The starting design was an antibody Fv, a paired heavy and light variable domain, directed at the Ner winged helix-turn-helix DNA-binding domain-containing protein from *Methylobrevis pamukkalensis*. Residues are numbered sequentially along each chain as shown.

Target sequence: MVDMQTKTLTPQIPEKPAERRAWIKFQLELRGTTFTGLAAELGVTLQAVSNTAFGRPNNRVEARLAQEIGVPQAALFSEHFDSNGQRIRALSARRRHVTPSTPTHNVEFPEAC

Starting design: VH: QVQLKQSDAELVKPGASVKISCKASGYSFTHFFMHWVKQKPEQGLDWIGYIGFKDGTTKYNEKFKDKVTLTADKSSSTASMHLNSLTSEDSAVYFCKRRYRGLDYWGQGTTLTVSS VL: DILMTQSHKFMSTSVGDRVSITCKASQDVGNFVAWYQQKPGRSPKVLIYSANQRQTGVPDRFTGSGSGTDFTLTISNVQSEDLTDYFCQQDLQLPLTFGVGTKLELK

Predicted starting complex, target first:
């Protein structure tokens, strides 16, 4: 895929989680499916699909949503990938506690793929 | 596997109403949308609208909103399109379409002929 | 409404040739364009989605390209069964809109 196609897609995918989830839901409806339908096909809960569309890391559900809409997964959920296209490890992003001194950066570690 | 079977061709008089049905079969859930498309001879395709089986949610192309009413019956897995006040401009082939497991499935088409 | 324009209603080609069918959107649609093939008396069949992604089961002689407003379906090594109708469609927003089609004919 050429870089120009990726740049063209970015302005059309909302960056804010709630807006992106609504947009994903709309794109699925245009194509004739739903979060519930995809959840049943994947063997996961509706909540899992909806939360993933909101931005919760879930590689399998993300890939399916991207496939249904017809966009690259890294374009749809760009916050889960680094500049090399490697997936950022979800475990690092899920730490519950933050030391008082400086939890100042997002998790940008490359995913092992 | 998944099949969409549409009702038979119709020959009707101007001013009448008609119902075109589309029955889904195969192993599927009712959590999907059925799309409808119109095709006149030697012309392109016109998207008519869609309907969801779960709650009857509909969207219509503005050009068809006064001509077409979409309905869906979960228990029979059947979507129907009702066209009113038929004219010769309504003569066309009508398709239903759905998506299942990443693939598009189309009905075989229903030919509507409006003739005096 | 987004108008999808296919400038050539008919195109002549020969078996074994390469042919390119064009489609222009009236406004920027990103990569949200699909290409359909339709044989006489049959329902449409999607060939390409997202401008350049082949649908499962579609031969690799079909390739899609373009983004924004200008899109192309290229058929390399044309086969006799490819001599039929092709439509582009935008699926960015409602109403969904199609080009009027391009019919490939034997030269």

The heavy chain sat over the end of one target helix and the loop after it. Heavy His31 and Phe33 lay along target Gly32 to Thr36, the side chains of heavy His35 and Tyr50 hydrogen-bonded at target Glu29, and heavy Arg99 formed a salt bridge with target Glu68. The light chain covered a more hydrophobic area: Phe32 packed against target Trp23 and Val71, and Leu94 against target Phe26 and Leu30. Light Asp91 paired with target Arg31, and light Ser50 met target Gly70. Nothing here was measured: the structures are models, and every reported effect rests on how a structure prediction model scored the interface. Each mutant was compared with the incumbent, the best design up to that point.

### Light Phe32 to Tyr

Light Phe32, in CDR-L1, packed on target Trp23 and Val71. The change kept the aromatic ring and added a hydroxyl. When introduced into this binder, it was predicted to impair binding to the target, and the incumbent was retained. The mutant's modelled placement was too uncertain for contacts to be read. A polar hydroxyl facing a hydrophobic patch may have been the cost.

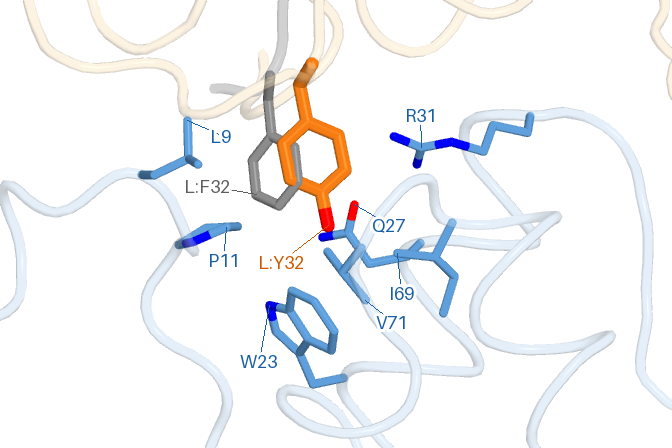
Light Phe32 to Tyr, with the old side chain in gray, the new one in orange and target residues, including Trp23 and Val71, in blue. Throughout, dashed lines are the polar contacts of just the one model drawn; the description keeps to bonds found in a majority of the models.

### Light Asp91 to Ser

Light Asp91, in CDR-L3, formed a salt bridge with target Arg31. Serine is smaller and uncharged. Carrying this change, the complex was predicted to be less stable than the incumbent, which therefore stood. No reliable contacts could be assigned to Ser91, but the loss of a negative charge opposite the arginine is a likely reason.

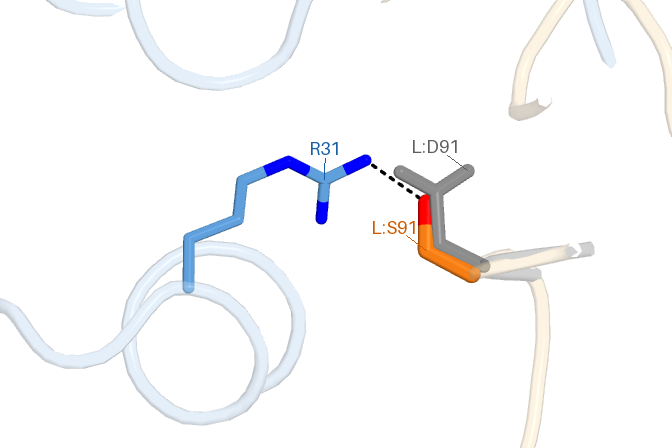
Light Asp91 to Ser, shown beside target Arg31.

### Heavy Phe32 to Tyr with light Gly30 to Tyr

Two changes were made together. Heavy Phe32, in CDR-H1, only grazed target Gly32, and light Gly30, in CDR-L1, had slight contact with target Thr8 and Gln12. If the binder was edited by both, it was predicted to bind the target more strongly, and the double mutant became the incumbent.

Heavy Tyr32 now packed on target Thr33 and Gly37, and its side chain hydrogen-bonded to the backbone of Gly37 and to Glu41. Light Tyr30 packed on target Thr8, Thr10 and Pro11. Light Leu92 and Leu96 lost contacts listed for the start, so the gain was not uniform. Added aromatic surface and hydrogen bonding probably helped, but the two changes were never separated.

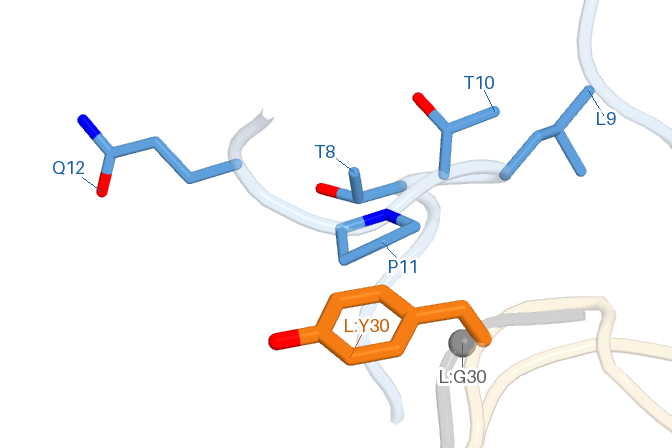
Light Gly30 to Tyr, one of the two changes, near target Thr8, Thr10 and Pro11.

### Heavy Phe33 to Tyr

Heavy Phe33, the next residue in CDR-H1, packed on target Glu29, Gly32 and Thr34, and its backbone hydrogen-bonded to that of Gly32. Once the Tyr33 mutant was considered, binding was expected to increase relative to the incumbent, and the change was carried forward. Tyr33 kept all of these contacts, while heavy Tyr32 additionally packed on target Glu41. The contacts explain little of the gain, although a hydroxyl should suit these largely polar surroundings.

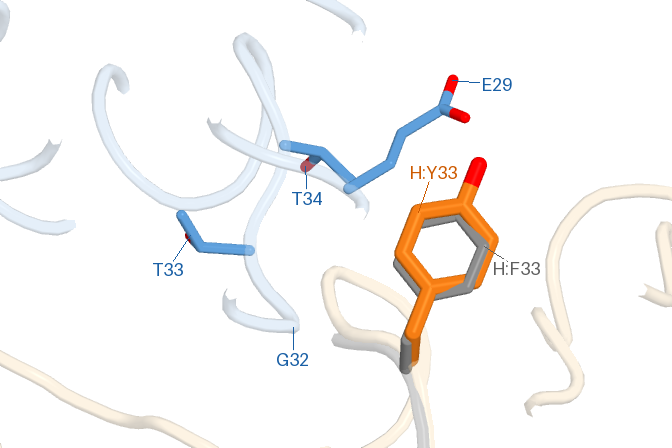
Heavy Phe33 to Tyr, with the old binder laid onto the new pose, near target Glu29, Gly32 and Thr34.

### Light Phe32 to Trp

Light Phe32 now packed on target Pro11 as well as Trp23 and Val71. Tryptophan offered a larger aromatic side chain. When introduced into this binder, the change was predicted to impair binding severely, and it was not kept. Trp32 held the same packing and added a side-chain hydrogen bond to the backbone of target Ile69, yet heavy Tyr32 lost its packing on Glu41. The extra bulk was perhaps poorly accommodated.

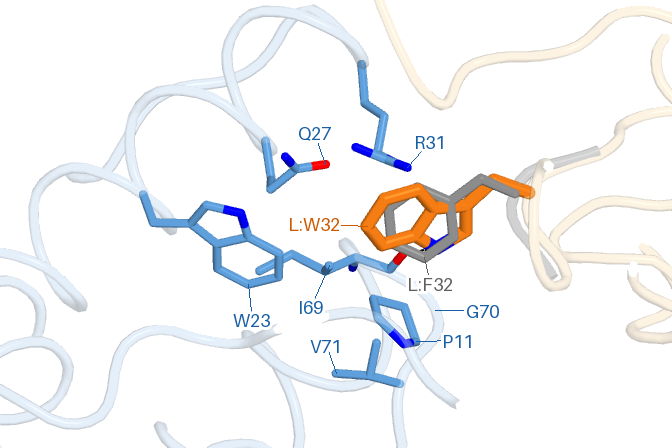
Light Phe32 to Trp, near target Pro11, Trp23, Ile69 and Val71.

### Light Leu94 to Tyr

Light Leu94, in CDR-L3, packed on target Phe26 and Leu30. Carrying Tyr94, the complex was predicted to be far less stable than the incumbent, which remained in place. Tyr94 packed on the same two residues and its side chain hydrogen-bonded to the backbone of Leu30. However, the whole pose shifted, heavy His35 lost its packing on Leu30, and the backbone of light Asp91 lost a hydrogen bond to Arg31. A larger, more polar side chain probably fitted this hydrophobic site badly.

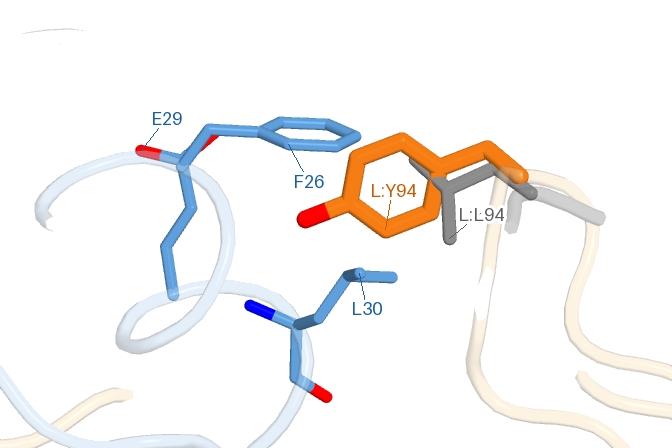
Light Leu94 to Tyr, near target Phe26 and Leu30.

### Heavy His35 to Met

Heavy His35, in CDR-H1, used its side chain to hydrogen-bond to the backbone of target Glu29 and also packed on Leu30. If the binder was edited by a change to methionine, it was predicted to bind far less strongly, so histidine stayed. The model gave no dependable placement for Met35. Methionine cannot readily replace the histidine's hydrogen bond, which may account for the loss.

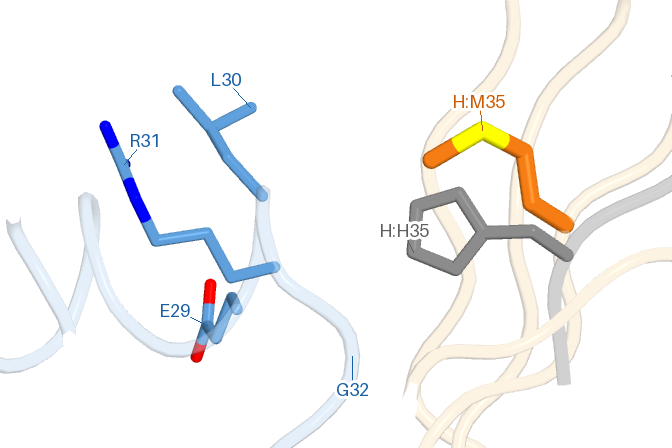
Heavy His35 to Met, near target Glu29 and Leu30.

### Light Ser50 to Trp

Light Ser50, in CDR-L2, was a small residue packed on target Gly70. Once the Trp50 mutant was considered, binding was expected to decrease greatly relative to the incumbent, and the change was dropped. Trp50 reached more of the target, packing on Gln67, Ile69 and Gly70 and hydrogen-bonding through its side chain to the backbone of Ile69. Meanwhile heavy Tyr32 lost its contacts with Thr33 and Gly37. The large ring may have gained local contact at the expense of the heavy-chain side.

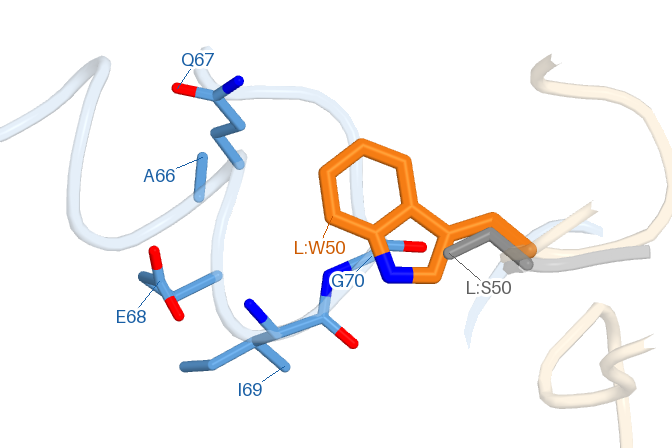
Light Ser50 to Trp, near target Gln67, Ile69 and Gly70.

### Heavy Arg99 to Thr

Heavy Arg99, in CDR-H3, packed on target Arg31, Gly32 and Glu68 and formed a salt bridge with Glu68. When introduced into this binder, the change to threonine was predicted to impair binding severely, and arginine was retained. Contacts for Thr99 could not be read with confidence. Threonine is short and uncharged, so it could not replace the salt bridge.

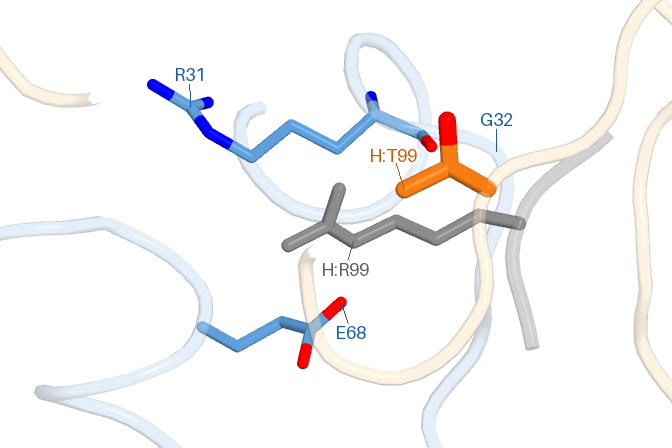
Heavy Arg99 to Thr, with the mutant laid onto the earlier design's pose, near target Arg31, Gly32 and Glu68.

### Heavy Gly52 to Leu

Heavy Gly52, in CDR-H2, had no lasting contact with the target. Carrying Leu52, the complex was predicted to be more stable than the incumbent, and this mutant replaced it. Leu52 itself made only marginal contact with target Thr34. Heavy Tyr33 gained packing on Thr33, while heavy His31 lost packing on Gly37. These small shifts do not clearly explain the improvement.

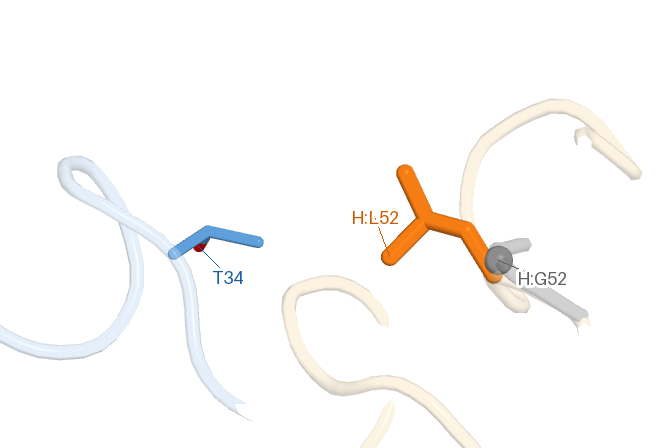
Heavy Gly52 to Leu, near target Thr34.

### Heavy Gly102 to Leu

Heavy Gly102, in CDR-H3, lay at the margin of target Glu41, Arg64 and Glu68. If the binder was edited by a change to leucine, it was predicted to bind about as strongly as before, and the incumbent was left unchanged. Leu102 packed on target Arg64, Gln67 and Glu68, but heavy Arg99 lost its packing on Glu68. The new contacts may have been offset by that loss.

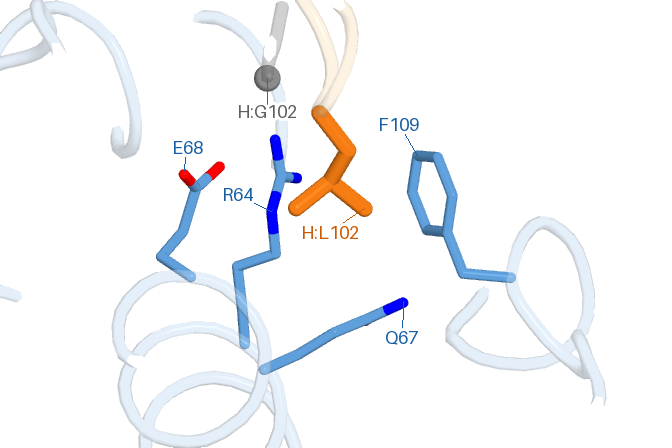
Heavy Gly102 to Leu, near target Arg64, Gln67 and Glu68.

### Heavy Tyr100 to Gln

Heavy Tyr100, in CDR-H3, packed on target Glu41. Once the Gln100 mutant was considered, binding was expected to fall far below that of the incumbent, and tyrosine was kept. Gln100 had only faint contact with Glu41, and heavy Arg99 no longer packed on Gly32. The loss of the broad aromatic ring probably weakened this part of the interface.

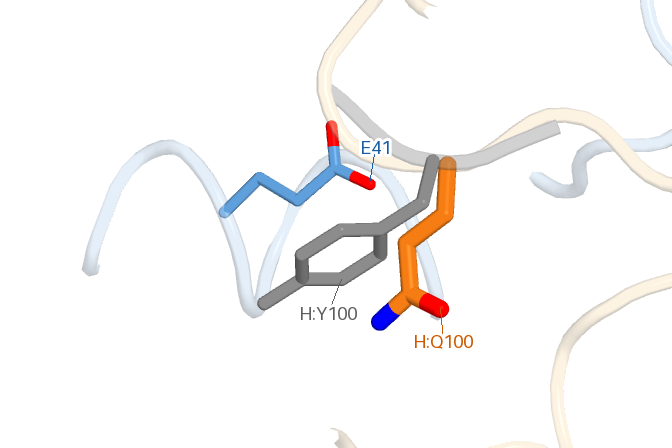
Heavy Tyr100 to Gln, near target Glu41.

### Heavy Gly102 to Lys

The same glycine, still at the margin of target Glu41, Arg64 and Glu68, was next changed to lysine. When introduced into this binder, the change was predicted to impair binding, and glycine remained. Lys102 packed on target Arg64 and Gln67 and hydrogen-bonded to Gln67, but its positive charge lay close to that of Arg64. Repulsion is a plausible reason, since uncharged leucine had been tolerated here.

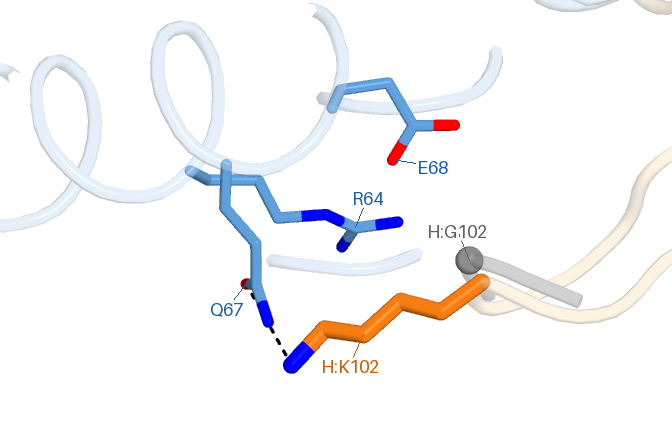
Heavy Gly102 to Lys, near target Arg64, Gln67 and Glu68.

### Heavy Arg101 to Ser

Heavy Arg101, in CDR-H3, packed on target Glu41, to which its backbone also hydrogen-bonded. Carrying Ser101, the complex was predicted to be less stable than the incumbent, so the change was not adopted. The backbone hydrogen bond survived but the packing did not. Removing a long, positively charged side chain from beside a glutamate probably cost favorable contact.

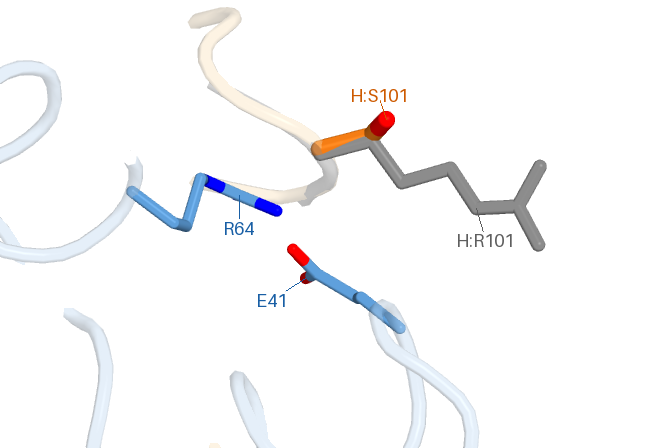
Heavy Arg101 to Ser, near target Glu41 and Arg64.

### Light Phe32 to Trp, in the later incumbent

This change was repeated in a binder that now carried heavy Leu52. Light Phe32 again packed on target Pro11, Trp23 and Val71. If the binder was edited by tryptophan here, it was again predicted to bind far less strongly, and phenylalanine stayed. Trp32 added packing on Gln27 and Ile69 and a side-chain hydrogen bond to the backbone of Ile69, but light Ser50 lost its packing on Gly70. Excess size remains the likeliest reason.

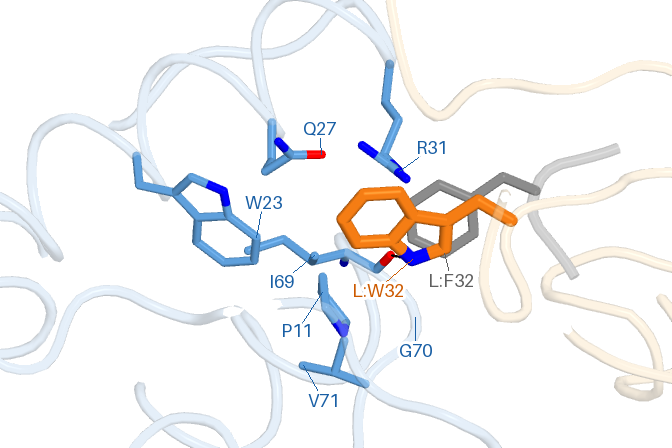
Light Phe32 to Trp in the later incumbent, near target Pro11, Trp23, Gln27 and Ile69.

### Heavy His31 to Gly with light Asp91 to His

Two changes were again combined. Heavy His31, in CDR-H1, packed on target Thr36 and hydrogen-bonded through its backbone to Thr34. Light Asp91 held target Arg31 by a salt bridge and a backbone hydrogen bond. Once the double mutant was considered, binding was expected to decrease relative to the incumbent, which was retained. Gly31 kept only the backbone hydrogen bond, and His91 kept a hydrogen bond to Arg31 without the salt bridge. Either loss could have contributed, and this mutant cannot apportion them.

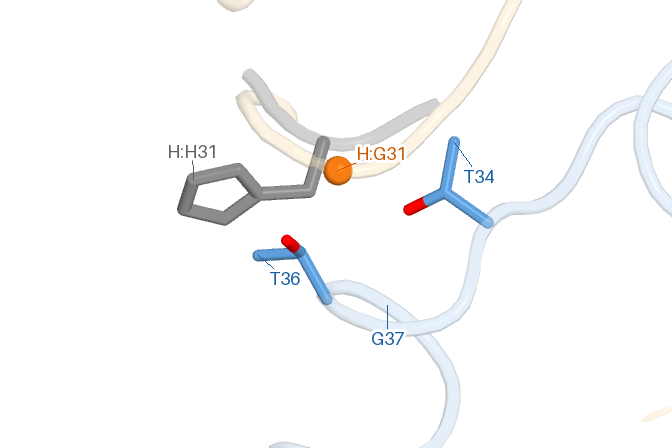
Heavy His31 to Gly, one of the two changes, near target Thr34 and Thr36.

### Heavy His31 to Ser

Heavy His31 was then changed alone, from the same contacts with target Thr34 and Thr36. When introduced into this binder, the change to serine was predicted to impair binding, and histidine was kept. Ser31 preserved both contacts, and heavy Tyr33 even gained a hydrogen bond to Glu29. The contacts therefore do not explain the result, though the smaller side chain may have offered less surface.

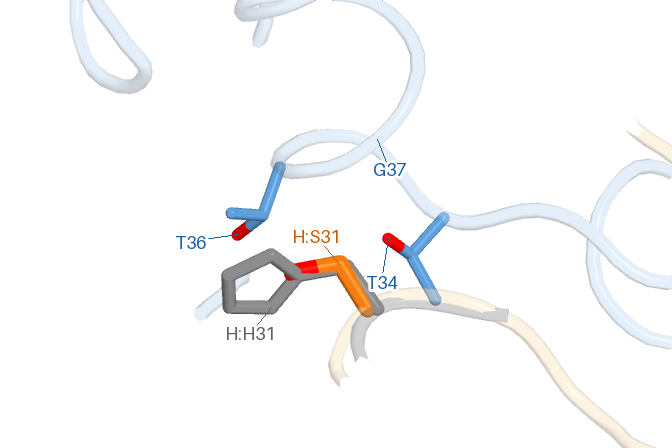
Heavy His31 to Ser, near target Thr34 and Thr36.

### Final design and what the target favors

The last incumbent carried heavy Phe32 to Tyr, Phe33 to Tyr and Gly52 to Leu, with light Gly30 to Tyr. It was predicted to bind far better than the start, with moderate confidence in its modelled interface.

Final design: VH: QVQLKQSDAELVKPGASVKISCKASGYSFTHYYMHWVKQKPEQGLDWIGYILFKDGTTKYNEKFKDKVTLTADKSSSTASMHLNSLTSEDSAVYFCKRRYRGLDYWGQGTTLTVSS VL: DILMTQSHKFMSTSVGDRVSITCKASQDVYNFVAWYQQKPGRSPKVLIYSANQRQTGVPDRFTGSGSGTDFTLTISNVQSEDLTDYFCQQDLQLPLTFGVGTKLELK

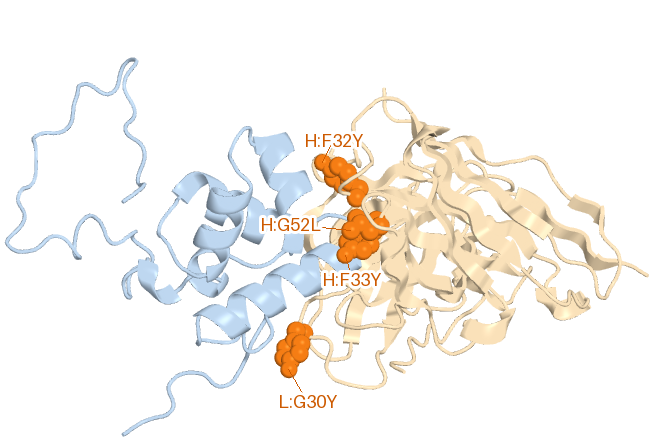
The whole final complex, with the target in pale blue, the binder in pale orange and the side chains that differ from the start as orange spheres.

The predictions favor a binder that matches charge at the helix residues and keeps a compact hydrophobic contact beside them. Target Glu68 calls for a positive side chain, supplied by heavy Arg99, and target Arg31 for a negative one, supplied by light Asp91. Around target Glu41, heavy Tyr100 and Arg101 were both worth keeping, while near target Arg64 a added positive charge at heavy position 102 is best avoided.

Over target Trp23 and Val71, light position 32 favors phenylalanine over both tyrosine and tryptophan. Light position 94 favors leucine against Phe26 and Leu30, and light position 50 favors a small serine beside Gly70. Heavy His35 suits the Glu29 backbone, and heavy His31 was preferred to serine.

Tyrosine at heavy position 33 is favored beside the Gly32 to Thr34 loop. Tyrosines at heavy 32 and light 30 are favored as a pair, with their separate shares unknown. Leucine at heavy 52 also helped in the predictions, for reasons the contacts leave unclear. More contact was not a dependable guide: several bulky changes gained local contacts while the predicted binding fell.